Designing a minibinder for an IPT/TIG domain-containing protein

The target is an IPT/TIG domain-containing protein from a marine sediment metagenome.

Target sequence: MAYTEITVQSPTIAGVIPTNAAATLSDGNRFINTGREFVMITNNGTVNPVVVTIPTPQTINNLTIQDPTVSVAKDGIIKIIGPFPPSIYNNPVGGTDENEVYVEYDQATDVLISVFRV

Starting binder sequence: DDRERLTATLDLSGEPLPKVDLPDDVEVRAIRLDDDDVLVLVRAGDGASFVPVTLWKDMSSVSVEVKTADGELEVEVEVDGDTVTVTVYRN

Backbone model:
Amino acid sequence: MAYTEITVQSPTIAGVIPTNAAATLSDGNRFINTGREFVMITNNGTVNPVVVTIPTPQTINNLTIQDPTVSVAKDGIIKIIGPFPPSIYNNPVGGTDENEVYVEYDQATDVLISVFRV
Amino acid sequence: DDRERLTATLDLSGEPLPKVDLPDDVEVRAIRLDDDDVLVLVRAGDGASFVPVTLWKDMSSVSVEVKTADGELEVEVEVDGDTVTVTVYRN
Repeated sequence: MAYTEITVQSPTIAGVIPTNAAATLSDGNRFINTGREFVMITNNGTVNPVVVTIPTPQTINNLTIQDPTVSVAKDGIIKIIGPFPPSIYNNPVGGTDENEVYVEYDQATDVLISVFRV
Repeated sequence: DDRERLTATLDLSGEPLPKVDLPDDVEVRAIRLDDDDVLVLVRAGDGASFVPVTLWKDMSSVSVEVKTADGELEVEVEVDGDTVTVTVYRN
């Protein structure tokens, strides 16, 4: 599995122009998550929505948590997604890509991602 | 609005993961996480998976549409201190 890392940006009083990266299908994107991040998904495609899936690899009291999905409409729609509590979204300590969150897509043509921390 | 409203009230000051069973096989749970975010878990229909709804600390309410095994629900969450009120509508 290969997830392309997204650098987390922090806003400032002067403002930040978002650094957008292409969403990837081999097998998605990842970012370091402390619980204070949010994801911006931009769908510049003209044909289909993109369905974003955010895996929940952890359990709470042995309860299985369904991976949330978010649909982002075509034609330049932007959605901001979050928060991501580390106790349910972070990859496990000691494993692959620990302390990161995966972001997955059903299609990635003209789809952009940026990640911010506040 | 002709949709049936199902309301659960959960108290975070007691048991660590309180639950309420609502009509039509809807189960609601809530927990305050270590970073003071509130996590609400909603399940409708057969299956073991809960759909998460998260409020950042200091948020008092959120309204989201979620997909469950039994179809889509609109979930409204209000937090007042240790009291979480969850209102569920079927779509």

All structures and binding effects described here are computed estimates, untested by experiment.

1. The binder's Leu41, in strand 4, rests against the target's Ile65. Is the predicted effect of Leu41Phe on affinity positive, negative or null? Strongly negative. The model no longer finds a reliable complex, perhaps because a rigid aromatic ring cannot fit where leucine does. The starting design remains the parent, the best design so far, on which the next swap is made.

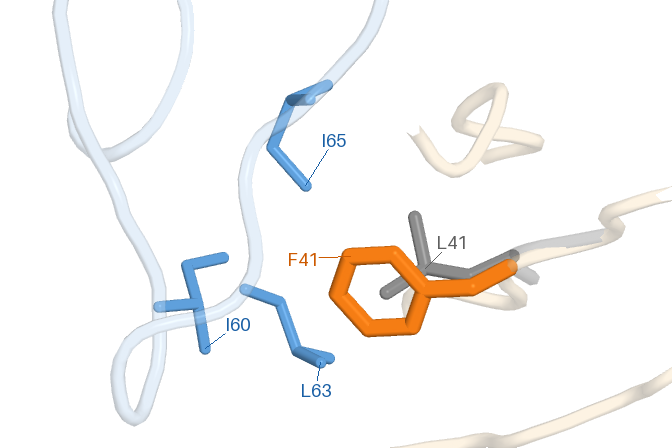
Leu41Phe near the target's Ile60, Leu63 and Ile65, with the old side chain gray, the new one orange and target residues blue. Dashes in these pictures mark polar contacts in a single prediction; the text counts only contacts that most of the models share.

2. The binder's Phe50, in a loop, lies against the target's Leu63 and forms backbone-to-backbone hydrogen bonds with Thr64 and Gln66. Does Phe50Leu improve predicted binding? No, it is a regression, and the parent stays. Leucine still meets Leu63 and Gln66, but the Thr64 bond disappears, as does the contact between binder Leu17 and target Asn61. In this setting, the smaller side chain may seat the loop less well.

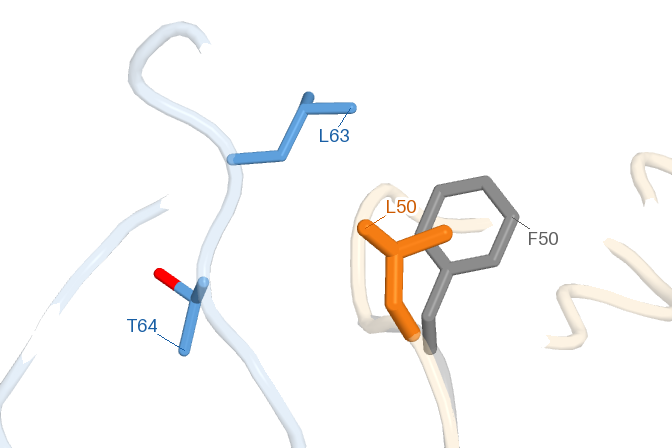
Phe50Leu beside the target's Leu63 and Thr64.

3. In strand 5, the binder's Pro52 nestles against the target's Ile65 and Pro68. Is Pro52Gln expected to be an improvement or a regression over the parent? A large regression, with no dependable binding arrangement. Glutamine is longer, polar and more flexible, which probably makes it a poor substitute for a compact ring among nonpolar neighbors. The swap is dropped.

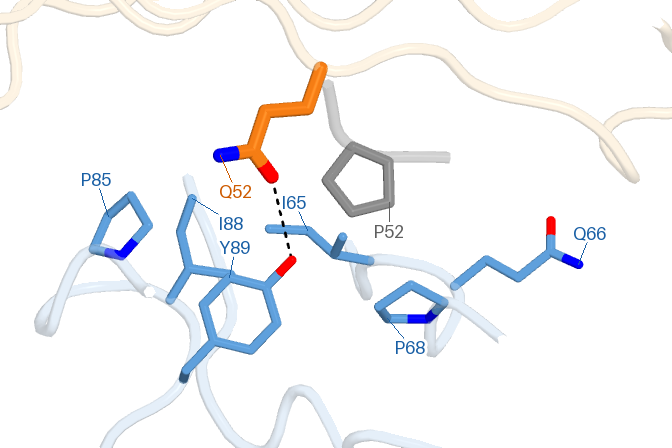
Pro52Gln among target residues including Ile65, Pro68 and Ile88.

4. The binder's Asp37, in strand 4, only grazes the target's Pro83 and Pro85, while its Pro52 sits against Ile65 and Pro68. Does Asp37Gly+Pro52Asp weaken or strengthen the modeled grip? It weakens it greatly, leaving the binder's placement uncertain, and neither swap is kept. Burying a charge at position 52 could be costly, and glycine could loosen strand 4, but this step cannot separate the two effects.

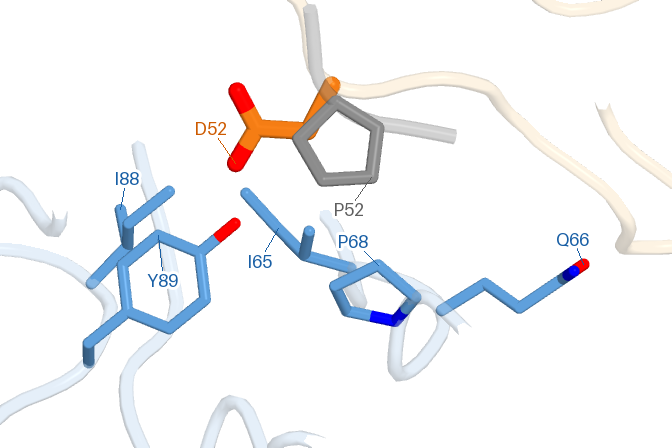
Pro52Asp laid onto the parent's pose, near the target's Ile65, Pro68 and Ile88.

5. The binder's loop residues Leu17 and Ser49 touch the target's Asn61 and Gln66, respectively. Is the target predicted to be held less tightly after Leu17Arg+Ser49Met? Yes, much less tightly, and no convincing complex emerges. Methionine may crowd the loop beside Gln66, or arginine may be a poor replacement for leucine, so the cause stays open. The parent is unchanged.

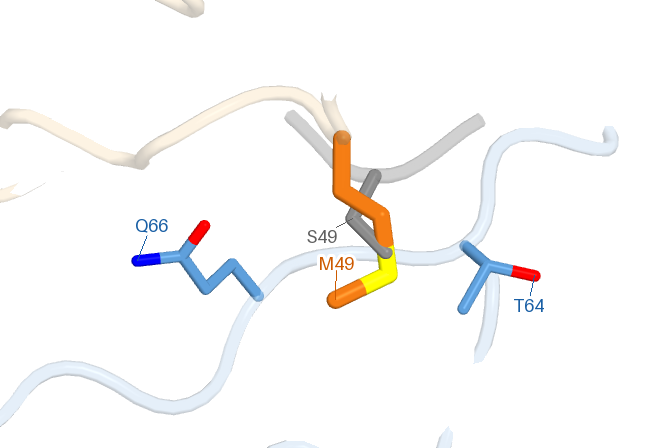
Ser49Met next to the target's Thr64 and Gln66.

6. Consider again the binder's Pro52, which contacts the target's Ile65 and Pro68. Is the computed effect of Pro52Ala positive, negative or null? Negative by a wide margin, so proline stays. Even with this small, nonpolar replacement, the model cannot settle on a bound position. Excess size or polarity therefore cannot be the whole explanation at this site. Proline's ring probably matters, both as a packing surface and as a restraint on the backbone.

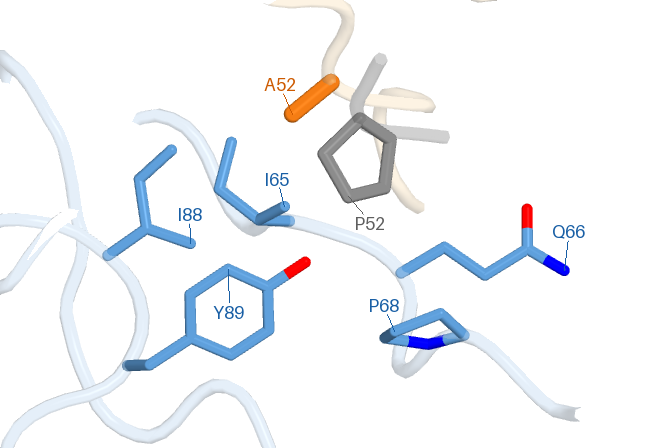
Pro52Ala near the target's Ile65, Gln66 and Pro68.

7. Farther along strand 5, the binder's Thr54 leans on the target's Pro83 and Pro85. Does Thr54Glu bring a predicted gain in binding? No, a severe loss, with no trustworthy docking, and the swap is discarded. Threonine is short and branched, suits a strand and offers a methyl group to the proline rings. Glutamate likely gives up that fit while bringing a charge that prolines cannot satisfy.

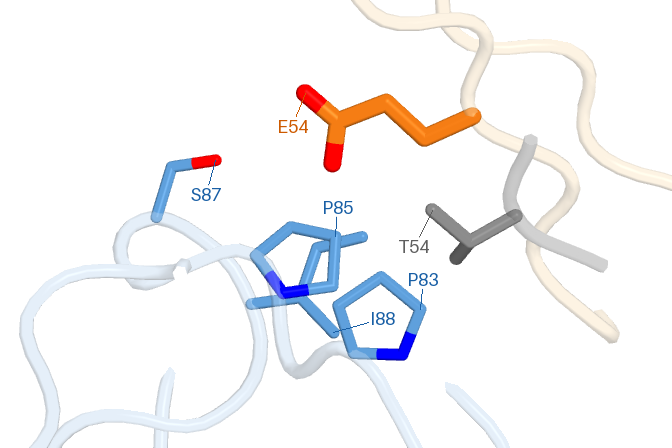
Thr54Glu facing the target's Pro83, Pro85, Ser87 and Ile88.

8. The binder's Ser49 touches the target's Gln66, and its Phe50 lies against Leu63 while bonding to the backbone of Thr64 and Gln66. Is Ser49Gly+Phe50Leu a modeled improvement or a regression? An improvement, and it becomes the parent. Gly49 makes a backbone hydrogen bond to Gln66, and Leu50 keeps the Leu63 contact and the Gln66 bond, though not the Thr64 bond. Elsewhere, binder Ile31 now meets target Ile60, while binder Lys67 loses its hydrogen bond to Gln66. Since Phe50Leu alone was unfavorable, glycine appears to make the difference, perhaps by letting the loop adopt a shape that serine resists. Whether it would help without Leu50 is untested.

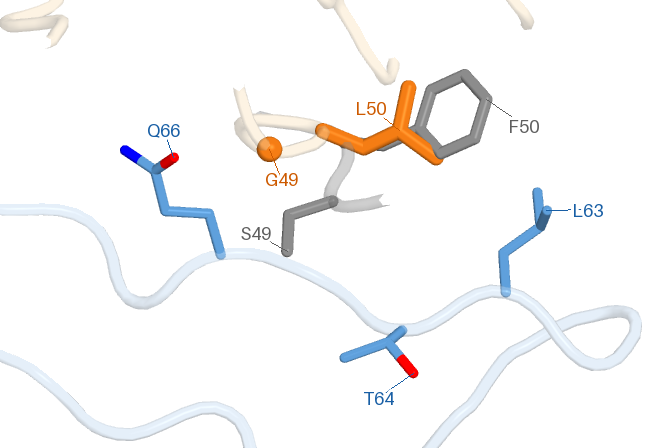
Ser49Gly+Phe50Leu alongside the target's Leu63, Thr64 and Gln66.

9. In this parent, the binder's Thr54 still meets the target's Pro83 and Pro85, and its Lys67, in strand 6, just brushes Gln66 and Thr69. Is Thr54Asn+Lys67Arg expected to weaken or strengthen the grip? To weaken it sharply. The complex cannot be modeled with confidence, and the pair is set aside. One swap alters a packed position and the other a marginal one, but this result alone cannot say which is responsible.

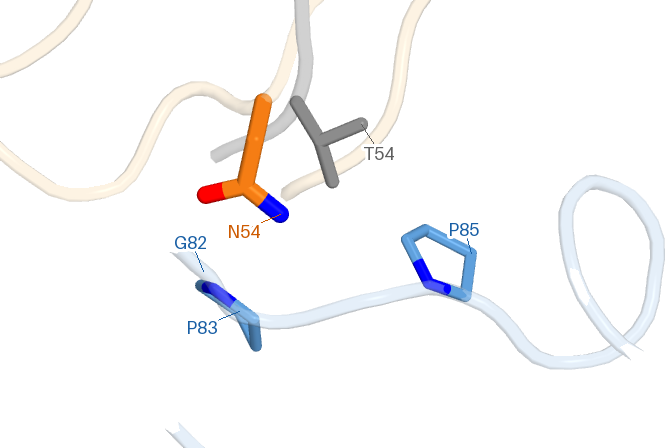
Thr54Asn near the target's Gly82, Pro83 and Pro85.

10. Now take Thr54Asn alone, at the binder's contact with target Pro83 and Pro85. Is the target predicted to be bound less tightly? Yes, far less, again without a reliable placement, so Thr54 stays. This swap is enough to account for step 9. Asparagine is uncharged and close to threonine in size, which suggests that the methyl group and branched shape are what count here.

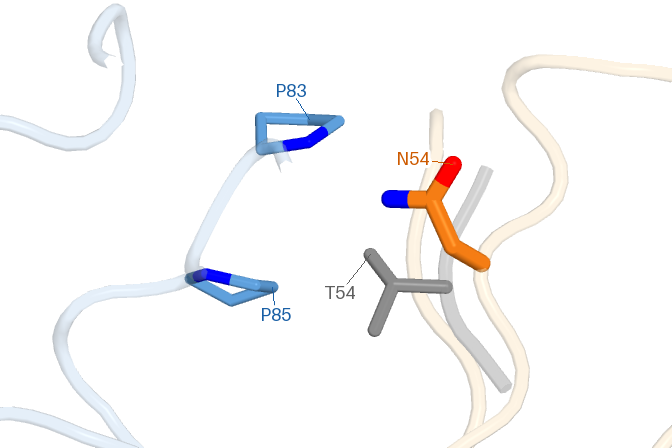
Thr54Asn opposite the target's Pro83 and Pro85.

11. The binder's Ile31, in strand 3, contacts the target's Ile60, its Thr54 meets Pro83 and Pro85, and its Lys67 skims Gln66 and Thr69. Is the predicted effect of Ile31Tyr+Thr54Asn+Lys67Arg positive, negative or null? Heavily negative, with no credible bound structure, and the parent stands. Because Thr54Asn does this on its own, we learn little about tyrosine at position 31, except that it does not rescue this combination.

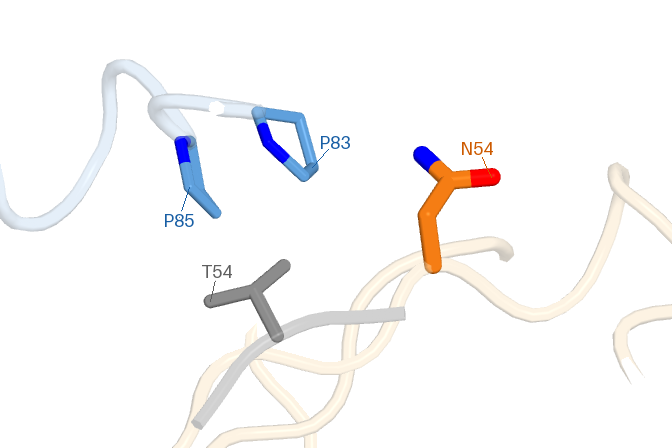
Thr54Asn laid onto the parent's pose, by the target's Pro83 and Pro85.

12. The binder's Lys67 makes only glancing contact with the target's Gln66 and Thr69. Does Lys67Arg by itself improve computed binding? Yes, and it is carried forward into a new parent. Arginine forms a hydrogen bond with Thr69 and lies against Thr69 and Val70. Its longer reach and flat guanidinium group probably let it engage this target strand better than lysine can. Notice that a useful swap was hidden in steps 9 and 11 by the company it kept.

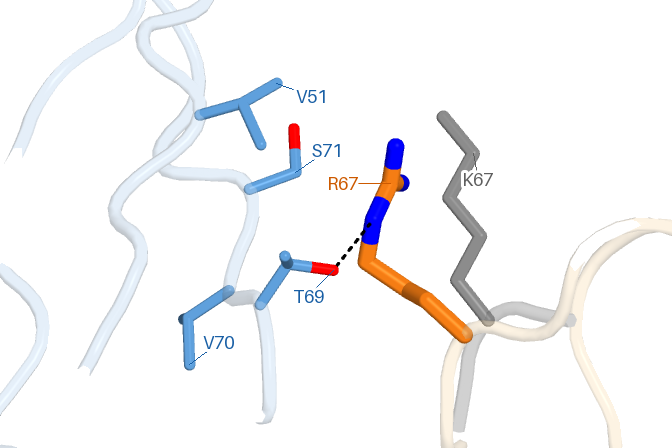
Lys67Arg beside the target's Thr69, Val70 and Ser71.

13. The binder's Leu39, in strand 4, sits against the target's Ile88. Is Leu39Met a predicted improvement or a regression? Neither, as it performs about on par, and the parent keeps leucine. Methionine preserves the Ile88 contact, and binder Trp56 picks up a contact with target Gly82, to no clear benefit. This site seems to accept either of these similarly sized nonpolar side chains.

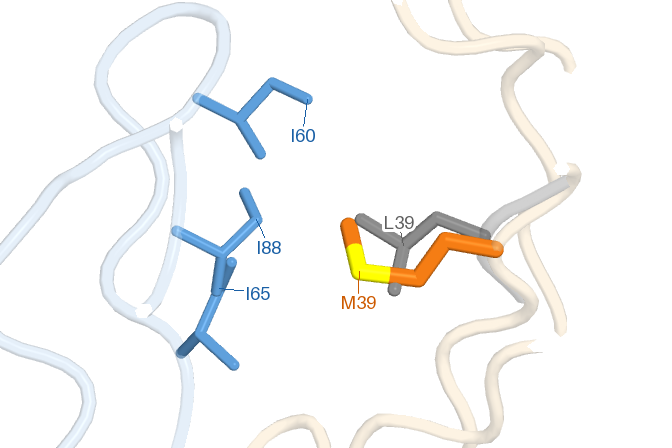
Leu39Met near the target's Ile60, Ile65 and Ile88.

14. The binder's Val51, in strand 5, touches the target's Gln66, whereas its loop residues Gly14 and Met59 have no lasting contact with the target. Does Gly14Ala+Val51Leu+Met59Arg weaken or strengthen the modeled grip? It strengthens it, and all three swaps pass into the new parent. Leu51 still meets Gln66, Ala14 and Arg59 make no steady contact, and binder Arg67 now also reaches target Ser71. Leucine might fit better against Gln66, or the loop swaps might act through the binder's fold. The contacts do not settle which deserves credit.

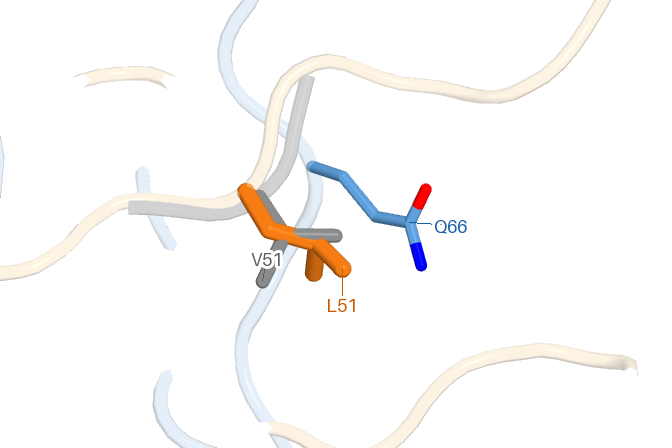
Val51Leu next to the target's Gln66.

15. The binder's Leu17 touches the target's Asn61, its Leu33 in strand 3 rests on Pro85, and its Asp37 lightly brushes that same proline. Is the target expected to be held less tightly after Leu17Arg+Leu33Tyr+Asp37Asn? Yes, much less, and the parent is retained. Tyr33 meets Pro85 and Ser87, hydrogen bonding to the latter, while Asn37 bonds to the backbone of Gly35 and touches Pro83 and Pro85. The binder also shifts, bringing its Pro52 to target Ile88 and its Trp56 to Gly82. However, Arg17 has no steady partner, binder Arg29 leaves target Leu63, and binder Arg67 loses both its bond and its packing with Thr69. The new contacts apparently fail to repay these losses, though no single swap can be blamed.

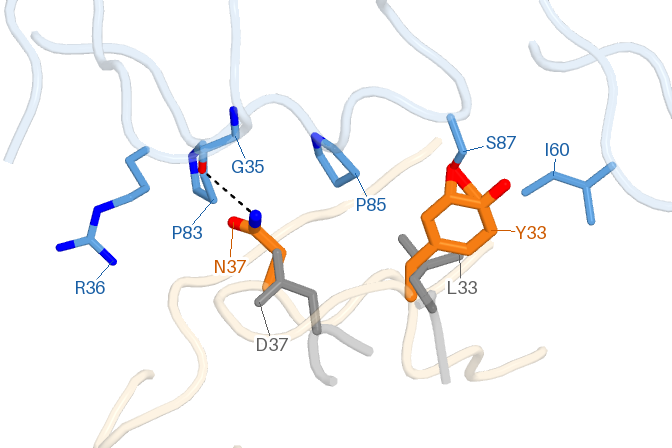
Leu33Tyr+Asp37Asn near target residues including Gly35, Pro83, Pro85 and Ser87.

16. The binder's Gly49 hydrogen bonds through its backbone to the target's Gln66. Is the predicted effect of Gly49Ala positive, negative or null? Strongly negative, so glycine stays. One added methyl group leaves the model unable to place the binder reliably. The loop may need backbone angles, or a close approach, that glycine allows best. Serine did support a complex in the starting design, so this strictness may depend on neighbors such as Leu50.

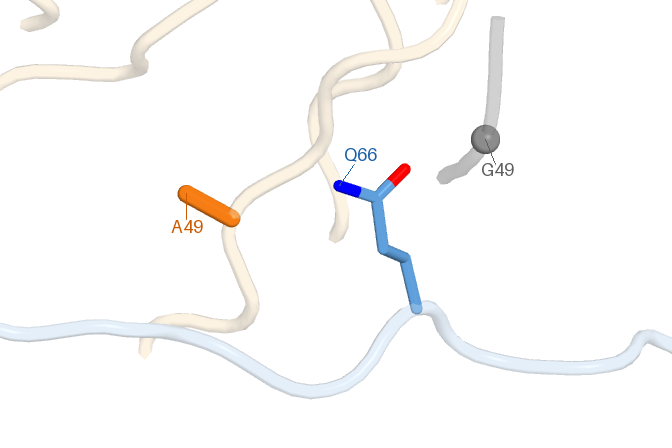
Gly49Ala laid onto the parent's pose, beside the target's Gln66.

17. The binder's Leu50 lies against the target's Leu63 and shares a backbone hydrogen bond with Gln66. Does Leu50Ala improve predicted binding? No, it is a large regression with no well-defined complex, and it is not kept. Alanine has the same backbone groups but much less side chain. Nonpolar bulk against Leu63, which both phenylalanine and leucine supply, probably helps hold the loop in position to bond.

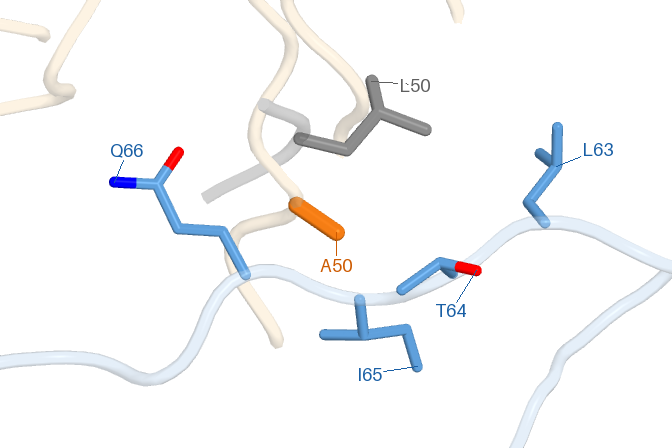
Leu50Ala along the target's Leu63, Thr64, Ile65 and Gln66.

The best design overall is the one from step 14, carrying Gly14Ala+Ser49Gly+Phe50Leu+Val51Leu+Met59Arg+Lys67Arg. Its interface is modeled with confidence, and it is predicted to bind far better than the starting design.

Final binder sequence: DDRERLTATLDLSAEPLPKVDLPDDVEVRAIRLDDDDVLVLVRAGDGAGLLPVTLWKDRSSVSVEVRTADGELEVEVEVDGDTVTVTVYRN

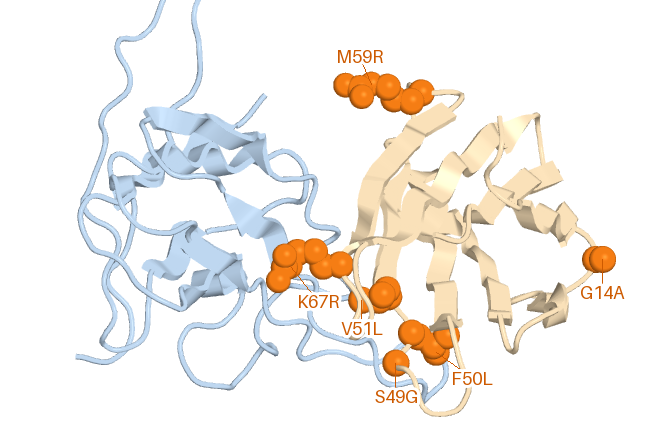
The final complex, with the target pale blue, the binder pale orange and the side chains that differ from the start shown as orange spheres.

What does this target want from a binder? The predictions favor close, largely nonpolar packing along its loop from Ile60 to Pro68, supported by backbone hydrogen bonds to Gln66. On the binder, that means glycine at 49 paired with leucine at 50, which covers target Leu63, along with leucine at 41 and proline at 52 against target Ile65. Binder Leu51, Ile31, Arg29 and Leu17 also line this loop, although their separate contributions are unknown.

Around the target's Pro83, Pro85 and Ile88, the predictions favor a short, branched threonine at binder position 54 and either leucine or methionine at 39. Binder Leu33 adds to this patch, as does Trp56, which also reaches target Arg36 and Phe38. At the target strand from Thr69 to Ser71, arginine at binder position 67 is preferred to lysine, offering both packing and a hydrogen bond.

The models argue against phenylalanine at binder position 41, alanine at 49 or 50, replacing Pro52, and glutamate or asparagine at 54. They also caution against adding hydrogen bonds on one side of the interface when the binder shifts and gives up established contacts on the other.